# Designing a nanobody against a GxxExxY protein

The target is a GxxExxY protein from the Parcubacteria group.

Target sequence: MTIYTKKGEQILYEKESYVLRGLFMKIYNEIGPGIKESVYVKALIQEFKENNILFENEKNIKIIRKGEVIGKFRVDFLVYNKIIIEIKALEFLPAVSQRQLQTYLSGSVYRLGFLVNFGGNKLEIIRKINDKAKRLALL

Starting nanobody, numbered sequentially along the chain: QVQLVESGGGLVQPGGRLRLSCAASGFTGPIDAMQWYRQSPGTERELVAAILMKKGTTDYGDSVKGRFTISRDNAKTTVYLEMNSLKPEDTATYYCSAWQGFNQYWGRGTQVTVSS

Computed backbone of the complex, before any changes:
């Protein structure tokens, strides 16, 4: 059963997501697939600066369980202080990459993540949500 | 040589205020963004406030929103952090950071202690 909230909780960070998806599409249209991942990361840095988007690059995120840090992982970006972005440049995006983002997000304080693959024949943007109240309601 | 120097830290009582400064020198061209981070011993560094130097767009960590204000000077080489309604949990070393191109630079930090 899918549960929808009335407004912003149905579309978590809707305005920010709209801007980010636009930038991902712009980069894919301008550069296309077949280039190293680092090129897409640098193109995003340029776009974040040009669009006044506040960001951290290579952000370490803590995994917390029972109030204790039990690990950490590094993401390509944290933007708006709240949205995790992982970048890939793979011909085919493996399912494990989606699971990994979900696992990272679920172990963190962050509620929204994007996994973006620039390496395929089309731009792939995978959106994952860590909504503890929503996940509990869906059990 | 590129240098970021923080100042203005100190000891203050809960509810008090402080103003931190970060002076940038040695940059060859405009600084794109400047940021304040903080870190307590045994914790991960936390982004507190950020400013995009050209447009002056700002953002804040949730824990300081409404209490802290980041700003810049007219020359866009110094940033400030106005810290109001200080709490013991704001105790940390505060670091200045700057982006130019694809490089991020760091200051050495200034200590802020909030204690009765």
């Amino acid at each position: 059963m899918t549960i929808y909230t009335k407004k912003g909780e149905q579309i978590l960070y809707e305005k920010e997501s709209y801007v980010l998806r636009g930038l991902f599409m712009k980069i894919y249209n301008e550069i296309g697939p077949g280039i190293k991942e680092s090129v897409y990361v640098k193109a995003l840095i340029q776009e974040f600066k040009e669009n006044n988007i506040l960001f951290e690059n290579e952000k370490n995120i803590k995994i917390i369980r029972k109030g204790e840090v039990i690990g950490k992982f590094r993401v390509d970006f944290l933007v708006y202080n709240k949205i995790i972005i992982e970048i890939k440049a793979l011909e085919f995006l493996p399912a494990v990459s989606q699971r990994q983002l979900q696992t990272y997000l679920s172990g963190s304080v962050y509620r929204l993540g994007f996994l973006v693959n620039f390496g395929g024949n089309k731009l792939e943007i995978i959106r994952k949500i860590n909504d503890k109240a929503k996940r509990l309601a869906l059990l | 040589q590129v240098q970021l120097v923080e100042s203005g830290g100190g000891l203050v009582q809960p509810g008090g205020r402080l103003r931190l400064s970060c002076a940038a020198s040695g940059f060859t061209g405009p600084i794109d963004a400047m940021q304040w981070y903080r870190q307590s011993p045994g914790t991960e560094r936390e982004l507190v406030a950020a400013i995009l130097m050209k447009k002056g767009t700002t953002d804040y960590g949730d824990s300081v929103k409404g209490r802290f204000t980041i700003s810049r000077d007219n020359a866009k080489t110094t940033v400030y952090l106005e810290m109001n309604s200080l709490k013991p949990e704001d105790t940390a070393t505060y670091y200045c950071s700057a982006w130019q191109g694809f490089n991020q630079y760091w200051g050495r930090g200034t200590q802020v202690t909030v204690s009765s």

Every structure and every effect on binding described here comes from a computer prediction, not from a measurement.

## Trial 1: K55R

What happens when K55R puts arginine in place of lysine in the binder's CDR2 loop? The variant is expected to be a weaker binder, so the starting design remains the baseline.

K55 only grazes target N52, and with arginine the complex has no reliable modelled arrangement. Both side chains are positive, although arginine ends in a broader, flatter group. The faint original contact does not explain the loss.

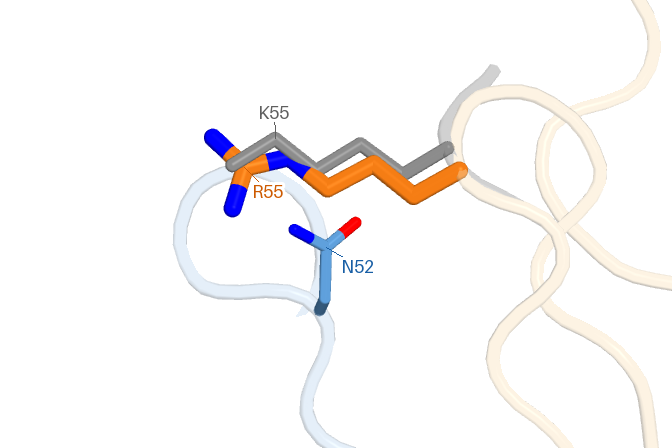
K55R beside target N52, with the old side chain in gray, the new one in orange and the target in blue. In every panel, a dashed line is a polar contact in that particular model; some don't hold up in repeat predictions, and the text doesn't count them.

## Trial 2: F102D

How does the design respond to F102D, which trades an aromatic ring in CDR3 for a short acid? This swap is predicted to be very harmful and is dropped.

In the baseline, F102 rests against K42, I45 and Q46 on a target helix. A ring suits this patch because it can cover both the isoleucine and the carbon stems of its polar neighbours. Aspartate probably forfeits that packing, but the variant's placement is too uncertain to assign new contacts.

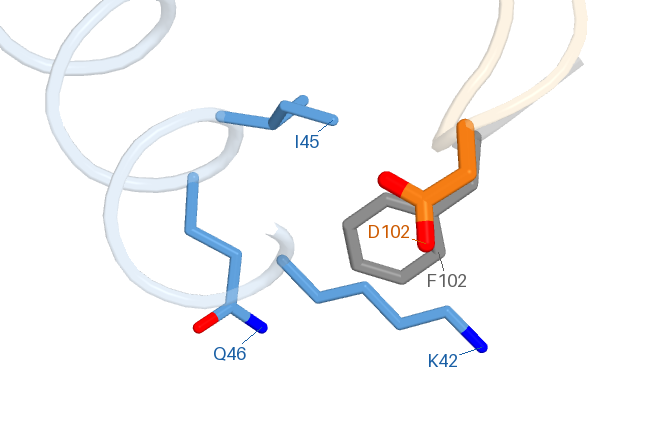
F102D, with the variant laid onto the earlier design's pose beside target K42, I45 and Q46.

## Trial 3: L52N

What does L52N do by making a nonpolar CDR2 residue polar? The result is expected to be a much stronger binder, and it becomes the baseline.

The leucine lies against target N52 and L54 in a loop. The binder's new asparagine still packs against target N52, makes a backbone hydrogen bond with it, and also hydrogen-bonds to the backbone of target K49. Packing on target L54 is lost here, as is the contact between binder T57 and target N52. The likely lesson is that exposed backbone near the end of the target helix is better served by an amide than by a hydrocarbon of similar size.

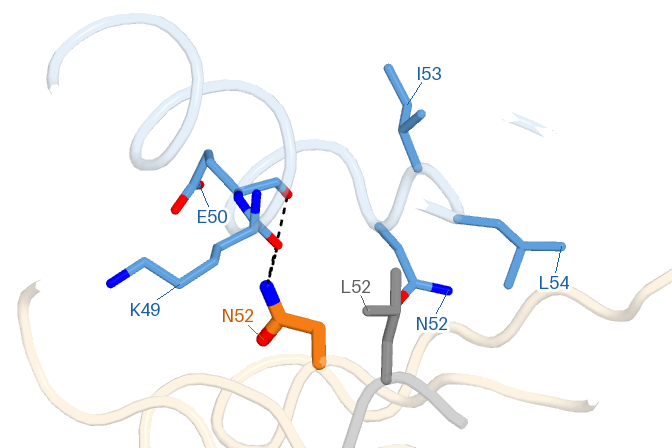
L52N among target K49, E50, N52, I53 and L54.

## Trial 4: A33Y

What follows when A33Y replaces a methyl group in CDR1 with a phenol side chain? The swap is predicted to be very helpful and joins L52N in the baseline.

Alanine hardly reaches target K49. Tyrosine packs against target K49 and F55 and hydrogen-bonds to the backbone of target I53. Nearby, binder Q35 regains the hydrogen bond to the target F55 backbone seen in the starting design. The larger residue appears to fill unused space, though this trial alone cannot separate the value of packing from that of hydrogen bonding.

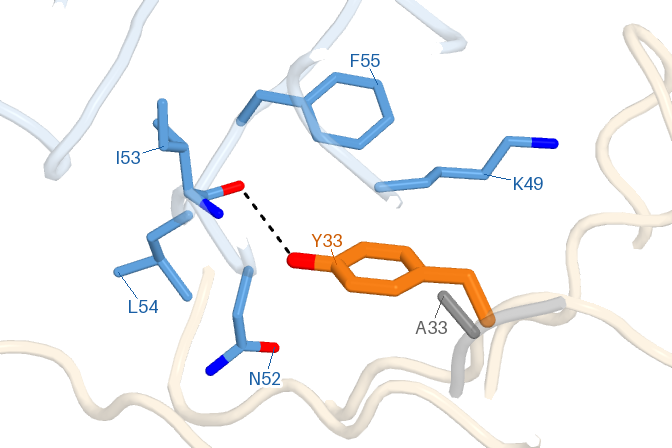
A33Y with target K49, N52, I53, L54 and F55.

## Trial 5: D32L

How does D32L fare, exchanging a CDR1 acid for leucine? A weaker binder is expected, and the baseline keeps its aspartate.

D32 lies against target K49 and forms a salt bridge with it, whereas leucine finds no lasting contact with the target. A lysine offers both a nonpolar stem and a charged tip, and binder position 32 seems to be useful for meeting the charge.

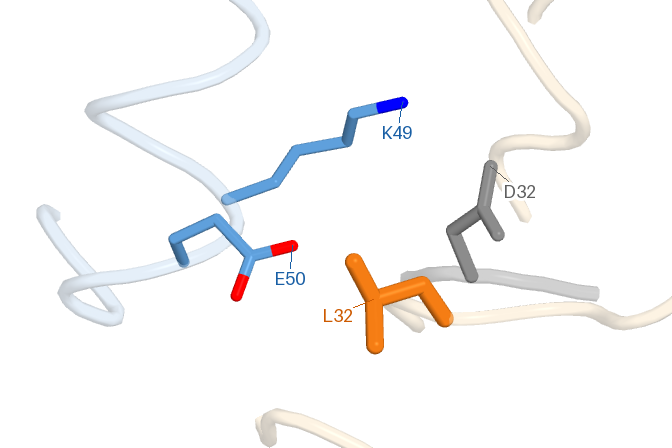
D32L near target K49 and E50.

## Trial 6: K55R

What does K55R do in CDR2 now that L52N and A33Y are present? It is predicted to be harmless but brings no gain, so lysine stays.

In this baseline, binder K55 forms a salt bridge with target E50 and a hydrogen bond to its backbone. Arginine keeps the salt bridge and loses the hydrogen bond. The contrast with trial 1 suggests that a swap's effect depends on the design around it.

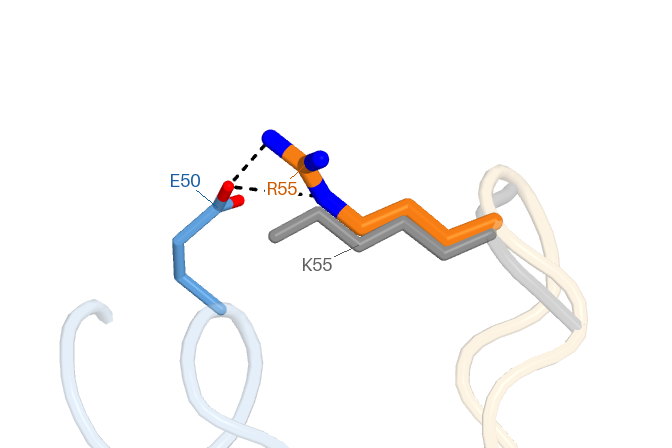
K55R next to target E50.

## Trial 7: D59S

What comes of D59S, which turns a CDR2 acid into a small neutral residue? This variant is expected to be a stronger binder, and the swap is carried into the baseline.

By now D59 only brushes target N52, L54 and Y80, and serine makes similarly faint contact with the first two. No new bond at this position accounts for the gain. One possibility is that serine avoids the cost of holding an unpaired charge close to the interface.

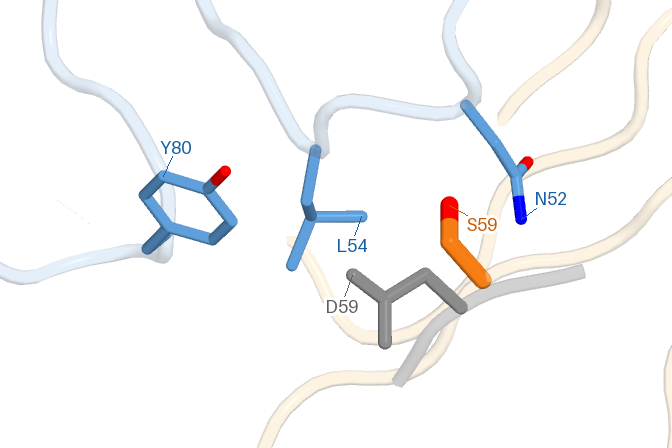
D59S with target N52, L54 and Y80.

## Trial 8: Y33V

Where does Y33V leave the design, with a short branched side chain replacing the CDR1 ring? Predicted binding is about the same, and the baseline retains tyrosine.

Valine still packs against target K49 but gives up the contact with target F55 and the hydrogen bond to the target I53 backbone. Binder W99 also loses its contact with K49. Since these losses seem to cost little, packing on K49 may be the main job of position 33.

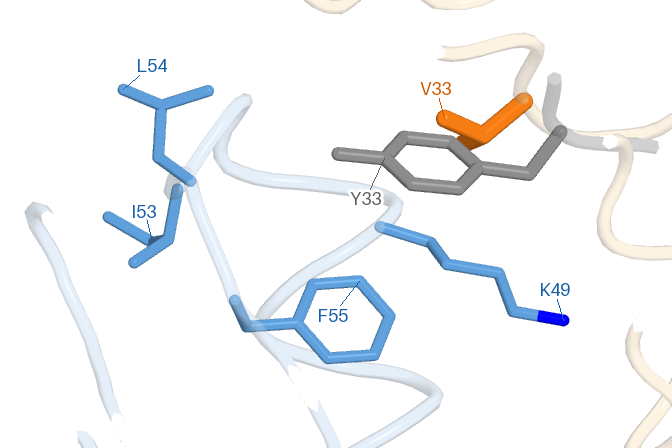
Y33V alongside target K49, I53, L54 and F55.

## Trial 9: F102D

How does the CDR3 swap F102D play out in the current baseline? The prediction is that it is harmful, so phenylalanine remains.

Aspartate touches target K42 and forms a salt bridge with it, but the ring's contacts with target I45 and Q46 disappear. A charge pair, which must compete with water, apparently cannot repay the loss of broad packing across the helix.

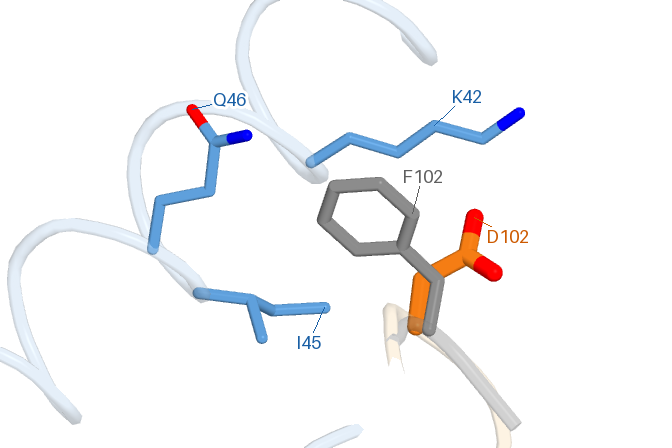
F102D against target K42, I45 and Q46.

## Trial 10: K55R

With D59S also in CDR2, what is the effect of K55R? The variant is expected to be neither a stronger nor a weaker binder, and it is not adopted.

Here lysine hydrogen-bonds to the backbone of target E50, while arginine only skims that residue. As in trial 6, the bond goes without an evident penalty, which suggests that it contributes little.

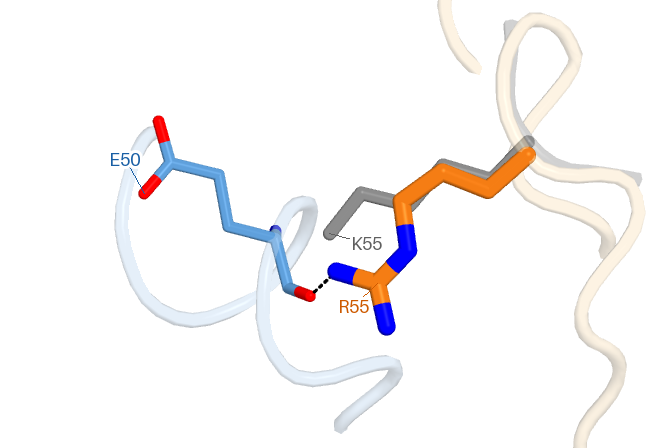
K55R beside target E50.

## Trial 11: S59F

What happens when S59F installs an aromatic ring in CDR2? A much weaker binder is expected, and serine is kept.

Phenylalanine packs against target N52 and L54, which serine scarcely reaches. Elsewhere, binder G42 gains a backbone hydrogen bond to target K62 and binder T57 meets target N52, while binder T58 loses its backbone hydrogen bond to that asparagine. The ring may be nudging the binder into a less favorable fit, so added contacts need not mean an improvement.

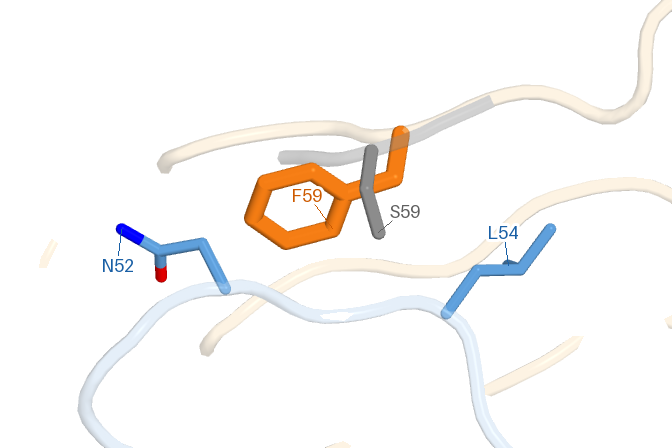
S59F with target N52 and L54.

## Trial 12: W99E

What is the result of W99E, a change from tryptophan to glutamate in CDR3? It is predicted to be very harmful, leaving the baseline unchanged.

W99 spans target I45 and K49 on the helix and target F55 and N57 on a strand. With glutamate, the model gives no dependable placement for the binder. The broad indole probably anchors both structural elements, a role for which a smaller, charged side chain is poorly suited.

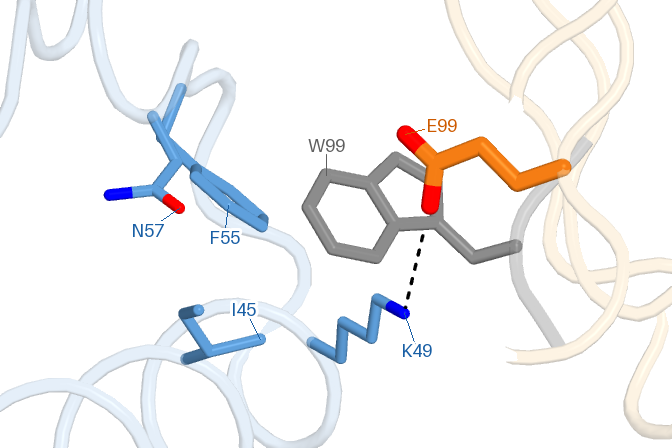
W99E with target I45, K49, F55 and N57.

## Trial 13: Y33F

What does Y33F do by removing the hydroxyl from the CDR1 tyrosine? The swap is predicted to be harmless, with no advantage, and tyrosine stays.

Phenylalanine keeps the packing on target K49 and F55 and adds target N52, but it cannot make the hydroxyl's bond to the target I53 backbone. Binder S59 gains a hydrogen bond to the backbone of target N52. Together with the valine result, this suggests that the hydroxyl is dispensable.

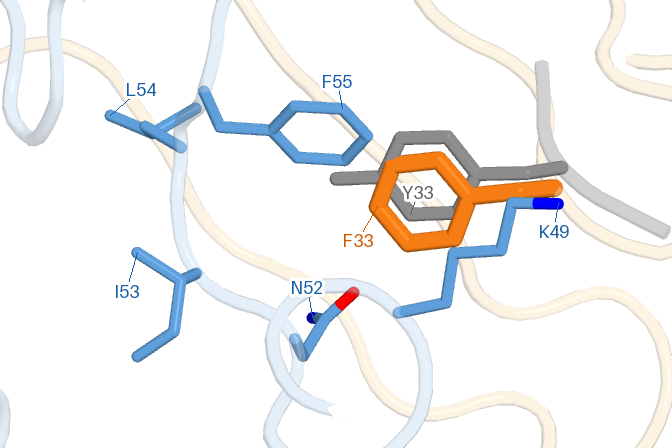
Y33F among target K49, N52, I53, L54 and F55.

## Trial 14: S59W

How does the design take S59W, which places tryptophan in CDR2? It is expected to be a weaker binder, so the baseline holds.

Tryptophan turns serine's glancing contacts with target N52 and L54 into packing. Binder Y37 and N52 gain hydrogen bonds to target E56 and N52, respectively, while binder Q35 loses its bond to the target F55 backbone. Binder E44 trades its hydrogen bonds with target Y110 and the target K62 backbone for a salt bridge with target K72.

Again, a ring at position 59 seems to disturb the wider interface. Size alone does not set the penalty, however, since the smaller phenylalanine fares worse.

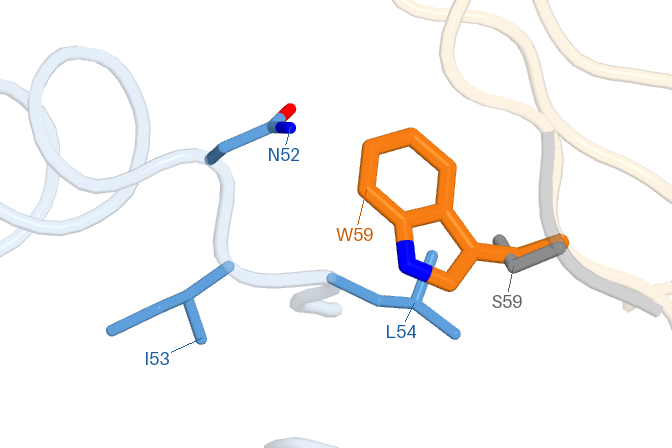
S59W, with the old binder laid onto the new pose beside target N52, I53 and L54.

## Trial 15: Y33M

What follows from Y33M, which puts a flexible chain in place of the CDR1 ring? Little change in binding is predicted, and the swap is not carried forward.

Like valine, methionine packs against target K49 without tyrosine's contacts to target F55 and I53, and binder W99 again loses touch with K49. Packing on that lysine is what tyrosine, valine, phenylalanine and methionine share, and alanine largely lacks it.

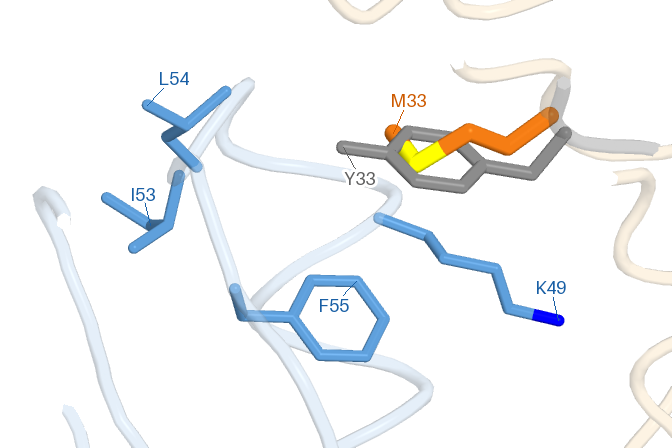
Y33M alongside target K49, I53, L54 and F55.

## What the target wants from a binder

The best design carries L52N, A33Y and D59S, and it is expected to be a much stronger binder than the starting nanobody. Its interface is modelled with confidence.

Final sequence: QVQLVESGGGLVQPGGRLRLSCAASGFTGPIDYMQWYRQSPGTERELVAAINMKKGTTSYGDSVKGRFTISRDNAKTTVYLEMNSLKPEDTATYYCSAWQGFNQYWGRGTQVTVSS

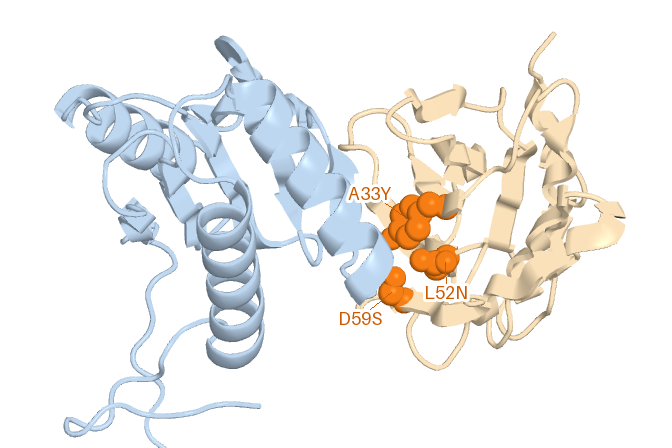
The whole final complex, with the target in pale blue, the binder in pale orange and the side chains changed by A33Y, L52N and D59S as orange spheres.

The predictions favor a binder that surrounds target K49. That means an acid at binder position 32 to pair with its charge, a side chain larger than alanine with nonpolar surface at 33 to pack against it, and asparagine at 52 to bond with its backbone. In CDR3 they favor aromatic residues, with W99 bridging the target's helix and strand and F102 covering target K42, I45 and Q46.

Binder Q35, T58 and G101 add hydrogen bonds, and framework residues Y37, E44, R45, L47 and D62 extend the interface, though no swap tests their importance.

At binder position 59, the predictions favor small, neutral serine over aspartate or a bulky ring. They count against acids at 99 or 102 and leucine at 32, and they give no reason to replace lysine with arginine at 55.